Nanobody binding to a bacterial HTH tetR-type domain-containing protein

Target, a bacterial HTH tetR-type domain-containing protein: MGRKPTITRETLLDAAEAIVRAEGPQGLTIDQLAKAAGISKGGVQYSFASKDALVKALVDRWTDRFDQMLEPDRAASPAEFVRRYIAALRSSQNAMDAKMAGLMIAYIQNPENLSQTRAWYRSIFDRLSGDAPEAEAARVAFLAVEGLFLMQIIGLSEDGIPSSLLDDVERVLSRLLDRPL

Starting nanobody, numbered sequentially along the chain: DVQLVESGGGLVQPGGSLRLSCAASGRTSLISATGWFRQAPGKAREFVVAIVSGVVFGDAVSLEGRFTISRDNAKNTVYLQINSLRPEDTAVYYCASSLRLSPSRVDEESYYDYWGQGTLVTVSS

Co-folded model of the target and the binder:
Amino acid sequence: MGRKPTITRETLLDAAEAIVRAEGPQGLTIDQLAKAAGISKGGVQYSFASKDALVKALVDRWTDRFDQMLEPDRAASPAEFVRRYIAALRSSQNAMDAKMAGLMIAYIQNPENLSQTRAWYRSIFDRLSGDAPEAEAARVAFLAVEGLFLMQIIGLSEDGIPSSLLDDVERVLSRLLDRPL
Amino acid sequence: DVQLVESGGGLVQPGGSLRLSCAASGRTSLISATGWFRQAPGKAREFVVAIVSGVVFGDAVSLEGRFTISRDNAKNTVYLQINSLRPEDTAVYYCASSLRLSPSRVDEESYYDYWGQGTLVTVSS
Repeated sequence: MGRKPTITRETLLDAAEAIVRAEGPQGLTIDQLAKAAGISKGGVQYSFASKDALVKALVDRWTDRFDQMLEPDRAASPAEFVRRYIAALRSSQNAMDAKMAGLMIAYIQNPENLSQTRAWYRSIFDRLSGDAPEAEAARVAFLAVEGLFLMQIIGLSEDGIPSSLLDDVERVLSRLLDRPL
Repeated sequence: DVQLVESGGGLVQPGGSLRLSCAASGRTSLISATGWFRQAPGKAREFVVAIVSGVVFGDAVSLEGRFTISRDNAKNTVYLQINSLRPEDTAVYYCASSLRLSPSRVDEESYYDYWGQGTLVTVSS
């Protein structure tokens, strides 16, 4: 009939994500993924040499999706960029439950991953740079939003980021734009 | 709309050095990443090194630290310094730029939105 599908990298990542959603990050091992995917440990290790590689791949996939939703080149101004950022963060909250958030902690413990995170933030602050009151307001709003995200990541917000707090940030940003400093 | 122009290629002796330039024009304030790729005769184009907002990405061990990327913000120019050139470094070198913020795929061609036409580096025997 047809030949069997080959296990793809994406299929392995879907299985790995399912393990994390079911058992948390501590349940994600090469052995557990091999069992879940129905292949040998060596079969998994061909695509992912280590647990660290799995963690990186899962977080990178989330970050790539977030970047695509953000579409940063479509923002005409620092304030518009931050509004787009908040919208992307709201849209991504369904994918970021408490167990998936734990992967972010594991991710940054690797120095190479931390370097990627630094580049991410530098790129954003370059987009928000300048001495204009709008840019200042945008930077403050961004930091407030990232403070909320960090609280989610480290487990201080088990139910995710409250939508009302994101609403507050947007409202304060709008007020600052109406009354430049 | 970003335009990239490479320069600095040429014929060089083994052990020599070259400094390649990637000059950007147009909407350069939106560029977050600049990468260098190369294509040797008869081979697929391969990633060399990238710089994303001052952070360098590339496998310095596999290139033995011979390739150094840097950026001059005042000139909107990214440089690739290539030292201790070898015949296997003979290739057309391309610069590319990306508007994306995530650097997770900087070694992939699909990550980059704009490409230069390339500059030829020939390392003679």

All structures and binding outcomes here are computed predictions, not measurements.

1. Q: How does the mutant Arg100Tyr/Ser104Glu compare with the starting nanobody?
A: It is predicted to impair binding greatly, so the starting design remains the current lead. In the binder's CDR3 loop, Arg100 only grazes target Asp67 and Gln68, while Ser104 rests against target Asp60 and hydrogen-bonds to Asp64. The mutant has no reliable pose. Glutamate may be repelled by those aspartates, but its effect cannot be separated from the tyrosine's.

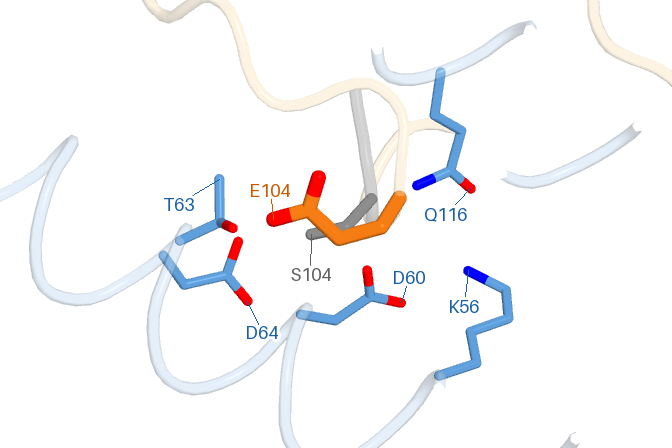
Ser104Glu is overlaid on the earlier design's pose, with the old side chain gray, the new one orange and target residues, including Asp60 and Asp64, blue. In every panel, a dashed line is a polar contact in that particular model; the text follows the consensus of the predictions, so the two can differ.

2. Q: What does Val52Pro/Ser102Leu do?
A: It is computed to be strongly unfavorable. Binder Val52, in CDR2, lies against target Ala119. Binder Ser102, in CDR3, touches target Asp67 and Trp120, and hydrogen-bonds to Asp64 and, through its backbone, Asp67. The mutant cannot be placed with confidence. Proline may distort CDR2, and leucine may be too bulky for the serine's polar site.

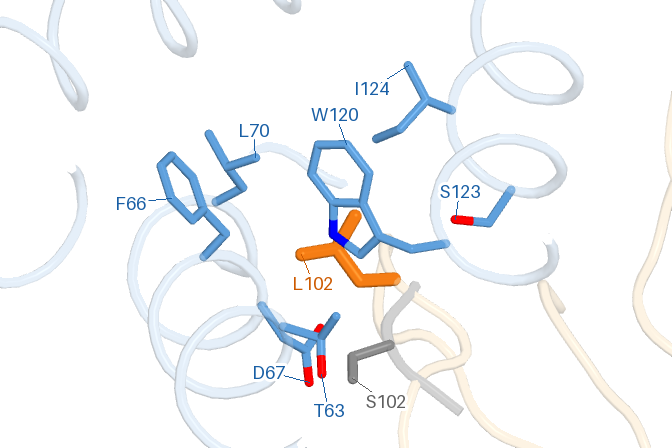
Ser102Leu is shown with target Thr63, Asp67 and Trp120.

3. Q: How does Leu30Tyr/Phe57Trp fare?
A: The pair is predicted to impair binding severely. Binder Leu30, in CDR1, leans on target Arg127 and makes a backbone hydrogen bond to it, while Phe57, in CDR2, covers target Gln116 and Ala119. No dependable pose emerges, so crowding by the larger rings is only a possibility.

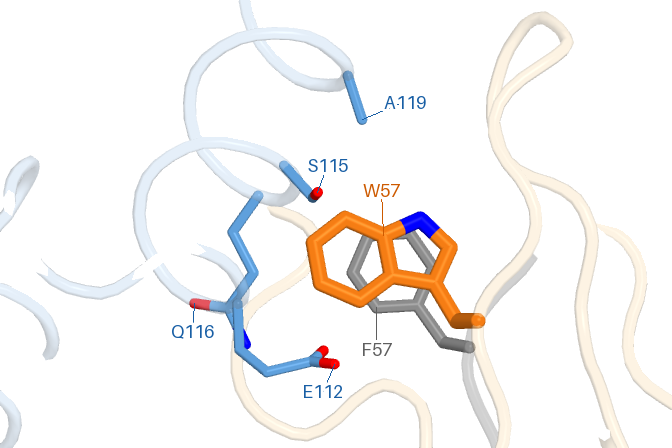
Phe57Trp appears beside target Ser115, Gln116 and Ala119.

4. Q: What follows from Ser53Gly/Ser104His?
A: This mutant is predicted to improve binding and becomes the current lead. In CDR2, Ser53 touches target Arg122 and hydrogen-bonds to Ser123 and Asp126, whereas glycine makes only a backbone bond to Ser123. Binder His104 preserves the contact with target Asp60 and the bond to Asp64. Elsewhere, binder Leu101 loses contact with target Ser123, and binder Ser102 loses its bond to target Asp64 and its packing against Asp67. These losses do not explain the gain. Glycine may ease the loop's turn, or histidine may suit the acidic patch.

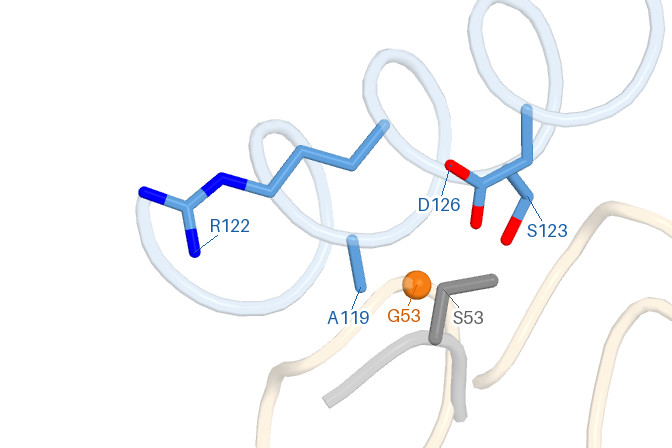
Ser53Gly is shown with target Arg122, Ser123 and Asp126.

5. Q: How does Val52Arg/Ser102Arg compare with the current lead?
A: It is computed to be highly unfavorable and is dropped. In the current lead, Val52 meets target Ala119 and the Ser102 backbone bonds to target Asp67. The mutant has no trustworthy pose. Although nearby aspartates could attract binder Arg102, either arginine may be too long for its site.

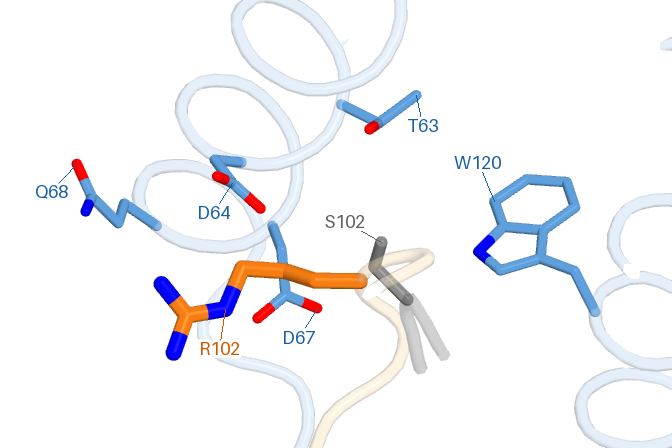
Ser102Arg is drawn with target Asp64, Asp67 and Trp120.

6. Q: What is the effect of Val55Ile/Gly58Thr, both in CDR2?
A: The pair is computed to be favorable and joins the current lead. Binder Val55 reaches only target Ala119, while isoleucine also lies against Arg118 and Arg122. Binder position 58 has no steady target contact before or after, and binder Ser102 regains its bond to target Asp64. Isoleucine's extra carbon plausibly covers the nonpolar stems of the arginines, though threonine may contribute indirectly.

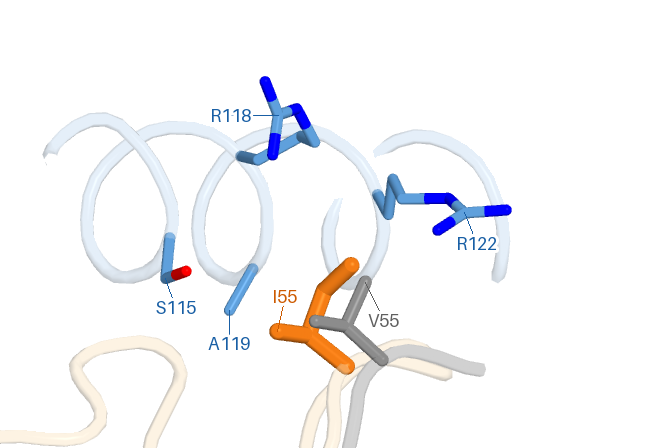
Val55Ile appears with target Arg118, Ala119 and Arg122.

7. Q: What happens with Phe57Met/Leu101Thr?
A: These edits are predicted to impair binding and are not kept. Binder Phe57 spans target Ser115, Gln116 and Ala119, but methionine retains only Gln116. Leu101, in CDR3, sits in a largely nonpolar pocket formed by target Pro72, Phe81, Trp120, Ser123 and Ile124, with its backbone bonded to Asp67. Threonine adds hydrogen bonds to Asp67 and Trp120 but gives up packing against Trp120, Ser123 and Ile124. The new bonds apparently do not repay the packing lost at both positions.

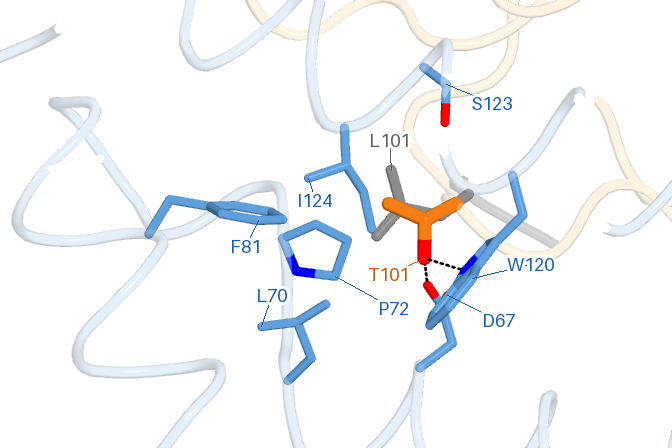
Leu101Thr is shown among target Asp67, Pro72, Phe81 and Trp120.

8. Q: Where does Leu99Asn/Leu101Glu stand against the current lead?
A: It is computed to be far less favorable. Leu99, in CDR3, touches target Asp73 and makes a backbone bond to Arg127, while binder Leu101 fills the pocket. No reliable pose is found for the mutant. Burying glutamate near target Asp67 is probably costly, and asparagine may add to the loss.

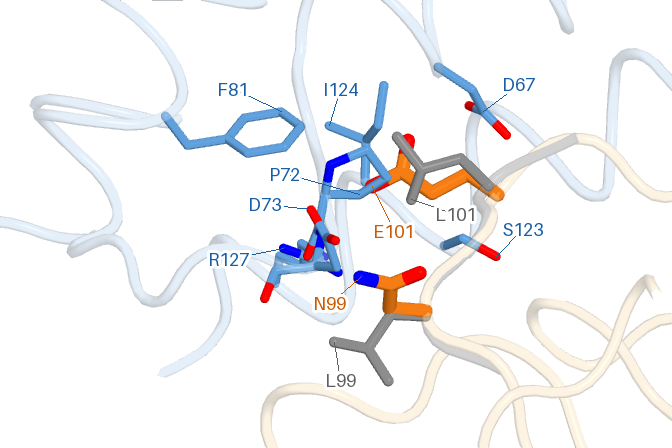
Leu99Asn/Leu101Glu is overlaid on the earlier design's pose, with target Asp67, Asp73, Phe81 and Arg127.

9. Q: What does Gly54Gln/Ser102Arg do?
A: The combination is predicted to impair binding sharply. Gly54, in CDR2, just brushes target Arg122. Binder Ser102 now nestles against target Thr63 and hydrogen-bonds to Thr63 and Asp64, alongside its backbone bond to Asp67. The mutant's placement is uncertain. Arginine at 102 has now fared poorly with different partners, which casts suspicion on it without isolating it.

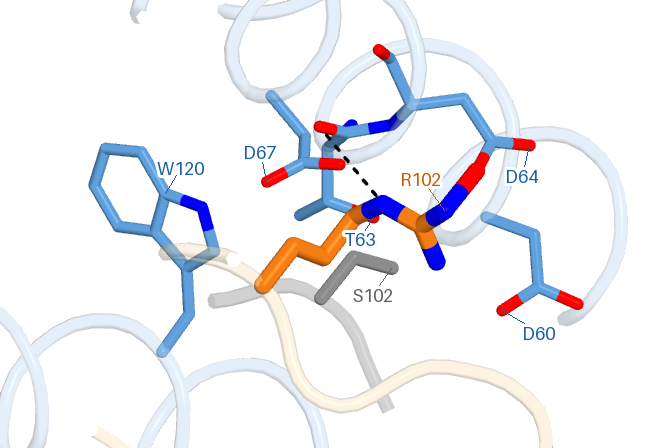
Ser102Arg appears with target Thr63, Asp64 and Asp67.

10. Q: How does Phe57Tyr/Ser102Trp fare?
A: The computed effect is strongly unfavorable. Binder Tyr57 only skims target Gln116 and Ala119, where phenylalanine lies against both and Ser115. Binder Trp102 trades the serine's bonds to target Thr63 and Asp64 for one to Asp60, and touches Thr63, Tyr107, Gln116, Thr117 and Trp120. Binder Val52 and Ile55 lose target Ala119 and Arg122, respectively. Binder Leu30 gains target Asp73, but binder Arg105 approaches the like-charged target Arg9. The large ring may shift the nanobody at the expense of CDR2.

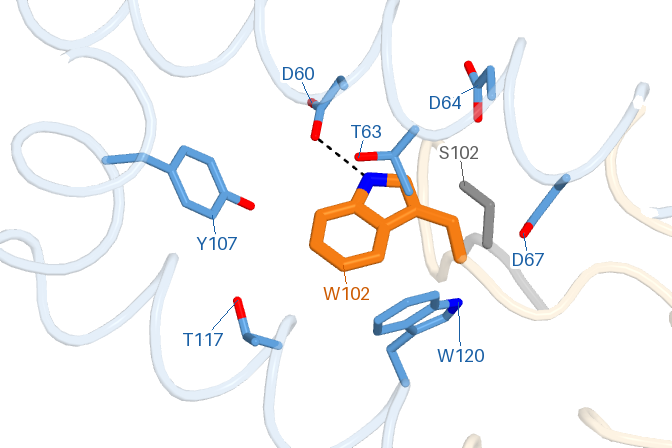
Ser102Trp is drawn with target Asp60, Thr63, Tyr107 and Trp120.

11. Q: What comes of Leu30Met/Leu101Val?
A: This mutant is predicted to impair binding and is set aside. Binder Met30 keeps the backbone bond to target Arg127 and adds contact with Asp73, while binder Pro103 gains target Ala119. Binder Val101 retains target Phe81, Trp120 and Ile124 and picks up Leu70, but loses Pro72 and Ser123. The shorter valine may fill the pocket less well.

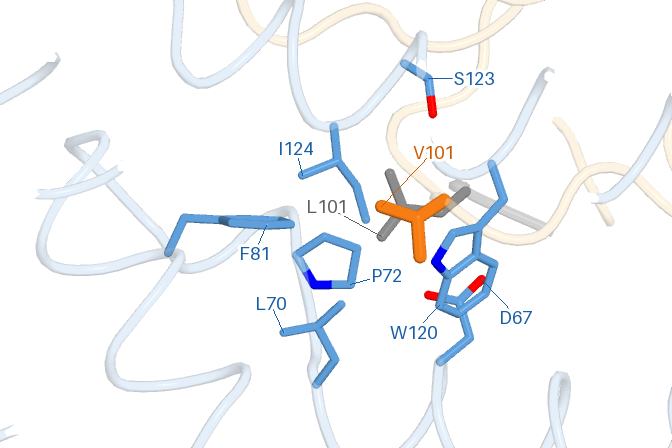
Leu101Val is shown among target Leu70, Phe81, Trp120 and Ile124.

12. Q: What is the effect of Ile55Leu/Leu101Phe?
A: It is computed to be unfavorable, leaving the current lead in place. Binder Leu55 holds target Arg118 and Ala119 but loses Arg122. Binder Phe101 keeps the leucine's contacts and adds target Leu70 and Arg127. Touching more residues need not mean fitting better: the ring may crowd the pocket, or the loss at 55 may outweigh any gain.

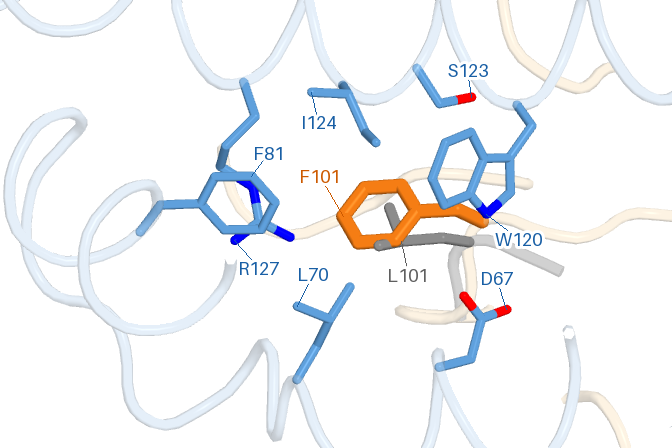
Leu101Phe appears with target Leu70, Phe81, Trp120 and Arg127.

13. Q: What happens with Gly54Asn/Arg105Ile?
A: The edits are predicted to impair binding. Binder position 54 scarcely meets target Arg122 either way. Arg105, in CDR3, only grazes target Asp64 in the current lead, and isoleucine makes no lasting contact. Binder Ile55 loses target Arg122, while binder Leu101 gains packing against target Asp67. The contacts explain little, though glycine's flexibility or arginine's attraction to the acidic patch may matter.

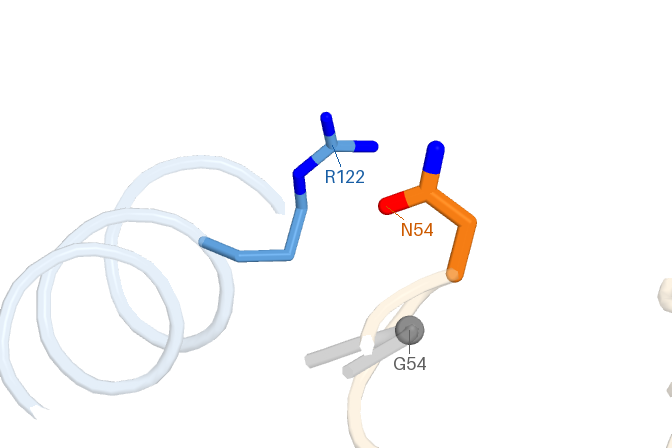
Gly54Asn is shown beside target Arg122.

14. Q: How does Leu99Phe/Glu109Pro, both in CDR3, compare with the current lead?
A: It is predicted to improve binding, and both edits are carried forward. Binder Phe99, like leucine, touches target Asp73 and makes a backbone bond to Arg127. Binder position 109 makes no steady contact in either form. Binder Leu101 gains packing against target Asp67 and loses Phe81. The contacts offer no clear cause, but the ring may cover more surface, or proline may stiffen the loop.

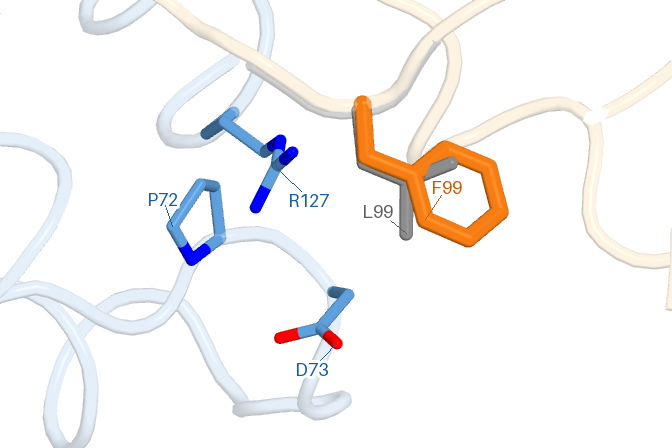
Leu99Phe is drawn with target Pro72, Asp73 and Arg127.

15. Q: What follows from Arg27Ser/Leu101Met?
A: The pair is computed to be unfavorable and is discarded. Arg27, in CDR1, hydrogen-bonds to the backbone of target Asp73, a link the short serine loses. Binder Met101 exchanges target Pro72 for Leu70, Phe81 and Ile124. Either the missing bond or the cost of ordering a flexible methionine could account for the result.

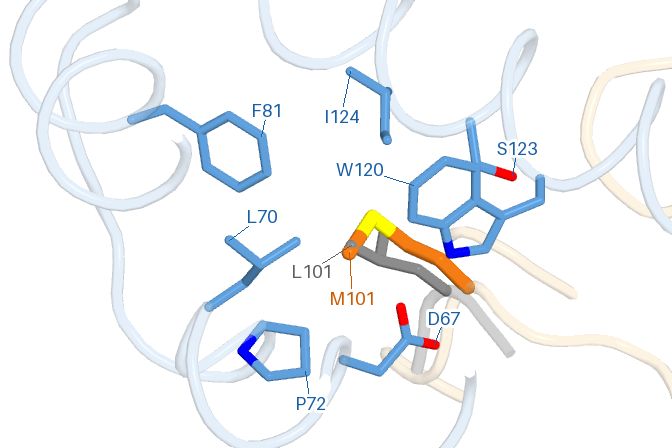
Leu101Met appears among target Leu70, Pro72, Phe81 and Trp120.

16. Q: What does Ser32Ala/Leu101Gly do?
A: It is predicted to impair binding greatly. Ser32, in CDR1, lightly touches target Ser123 and Arg127, and alanine only brushes Ser123. Binder Gly101 keeps the backbone bond to target Asp67 but loses all the leucine's packing. Binder Leu30 loses its bond to target Arg127, and binder Ile55 and Phe57 leave target Ser115. New contacts from binder Arg27 to target Ala75 and from binder Ser102 to target Asp64 do not compensate. The emptied pocket is the likeliest cause.

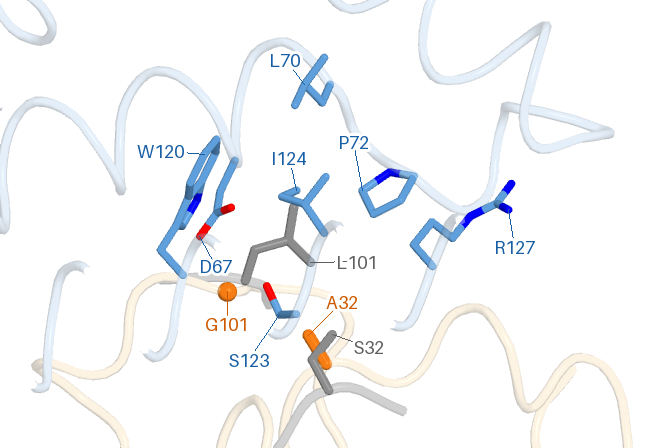
Ser32Ala/Leu101Gly is shown with target Asp67, Trp120, Ser123 and Arg127.

The best design overall is mutant 14, carrying Ser53Gly/Val55Ile/Gly58Thr/Leu99Phe/Ser104His/Glu109Pro. It is predicted to bind far better than the starting nanobody, with a confidently modelled interface.

Its sequence: DVQLVESGGGLVQPGGSLRLSCAASGRTSLISATGWFRQAPGKAREFVVAIVGGIVFTDAVSLEGRFTISRDNAKNTVYLQINSLRPEDTAVYYCASSFRLSPHRVDEPSYYDYWGQGTLVTVSS

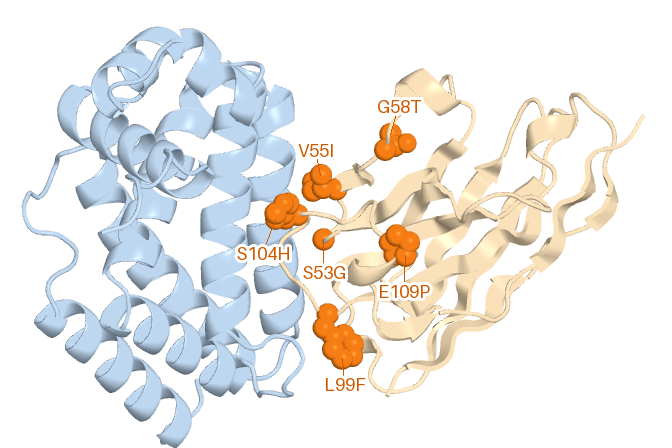
The whole final complex shows the target in pale blue and the binder in pale orange, with side chains that differ from the start as orange spheres.

The predictions favor a binder anchored through CDR3. Leucine suits position 101, against target Asp67, Pro72, Trp120 and Ser123. A small, polar serine suits 102, bonding to target Thr63 and Asp64. Binder Pro103 meets target Gln116, binder His104 offers a hydrogen bond at the target's Asp60 and Asp64 patch, and binder Phe99 rests on target Asp73.

In CDR2, they favor nonpolar Val52, Ile55 and Phe57 along the target helix around Ala119, with glycines at 53 and 54. Binder Arg27 and Leu30 add hydrogen bonds to target Asp73 and Arg127, respectively, and framework Arg71 forms a salt bridge with target Asp126.

The predictions disfavor mutants that put bulk at binder position 102, place glutamate at 104, loosen CDR2 packing or replace Leu101, especially with glycine or glutamate. Because every mutant pairs its edits, these preferences for individual positions remain inferences.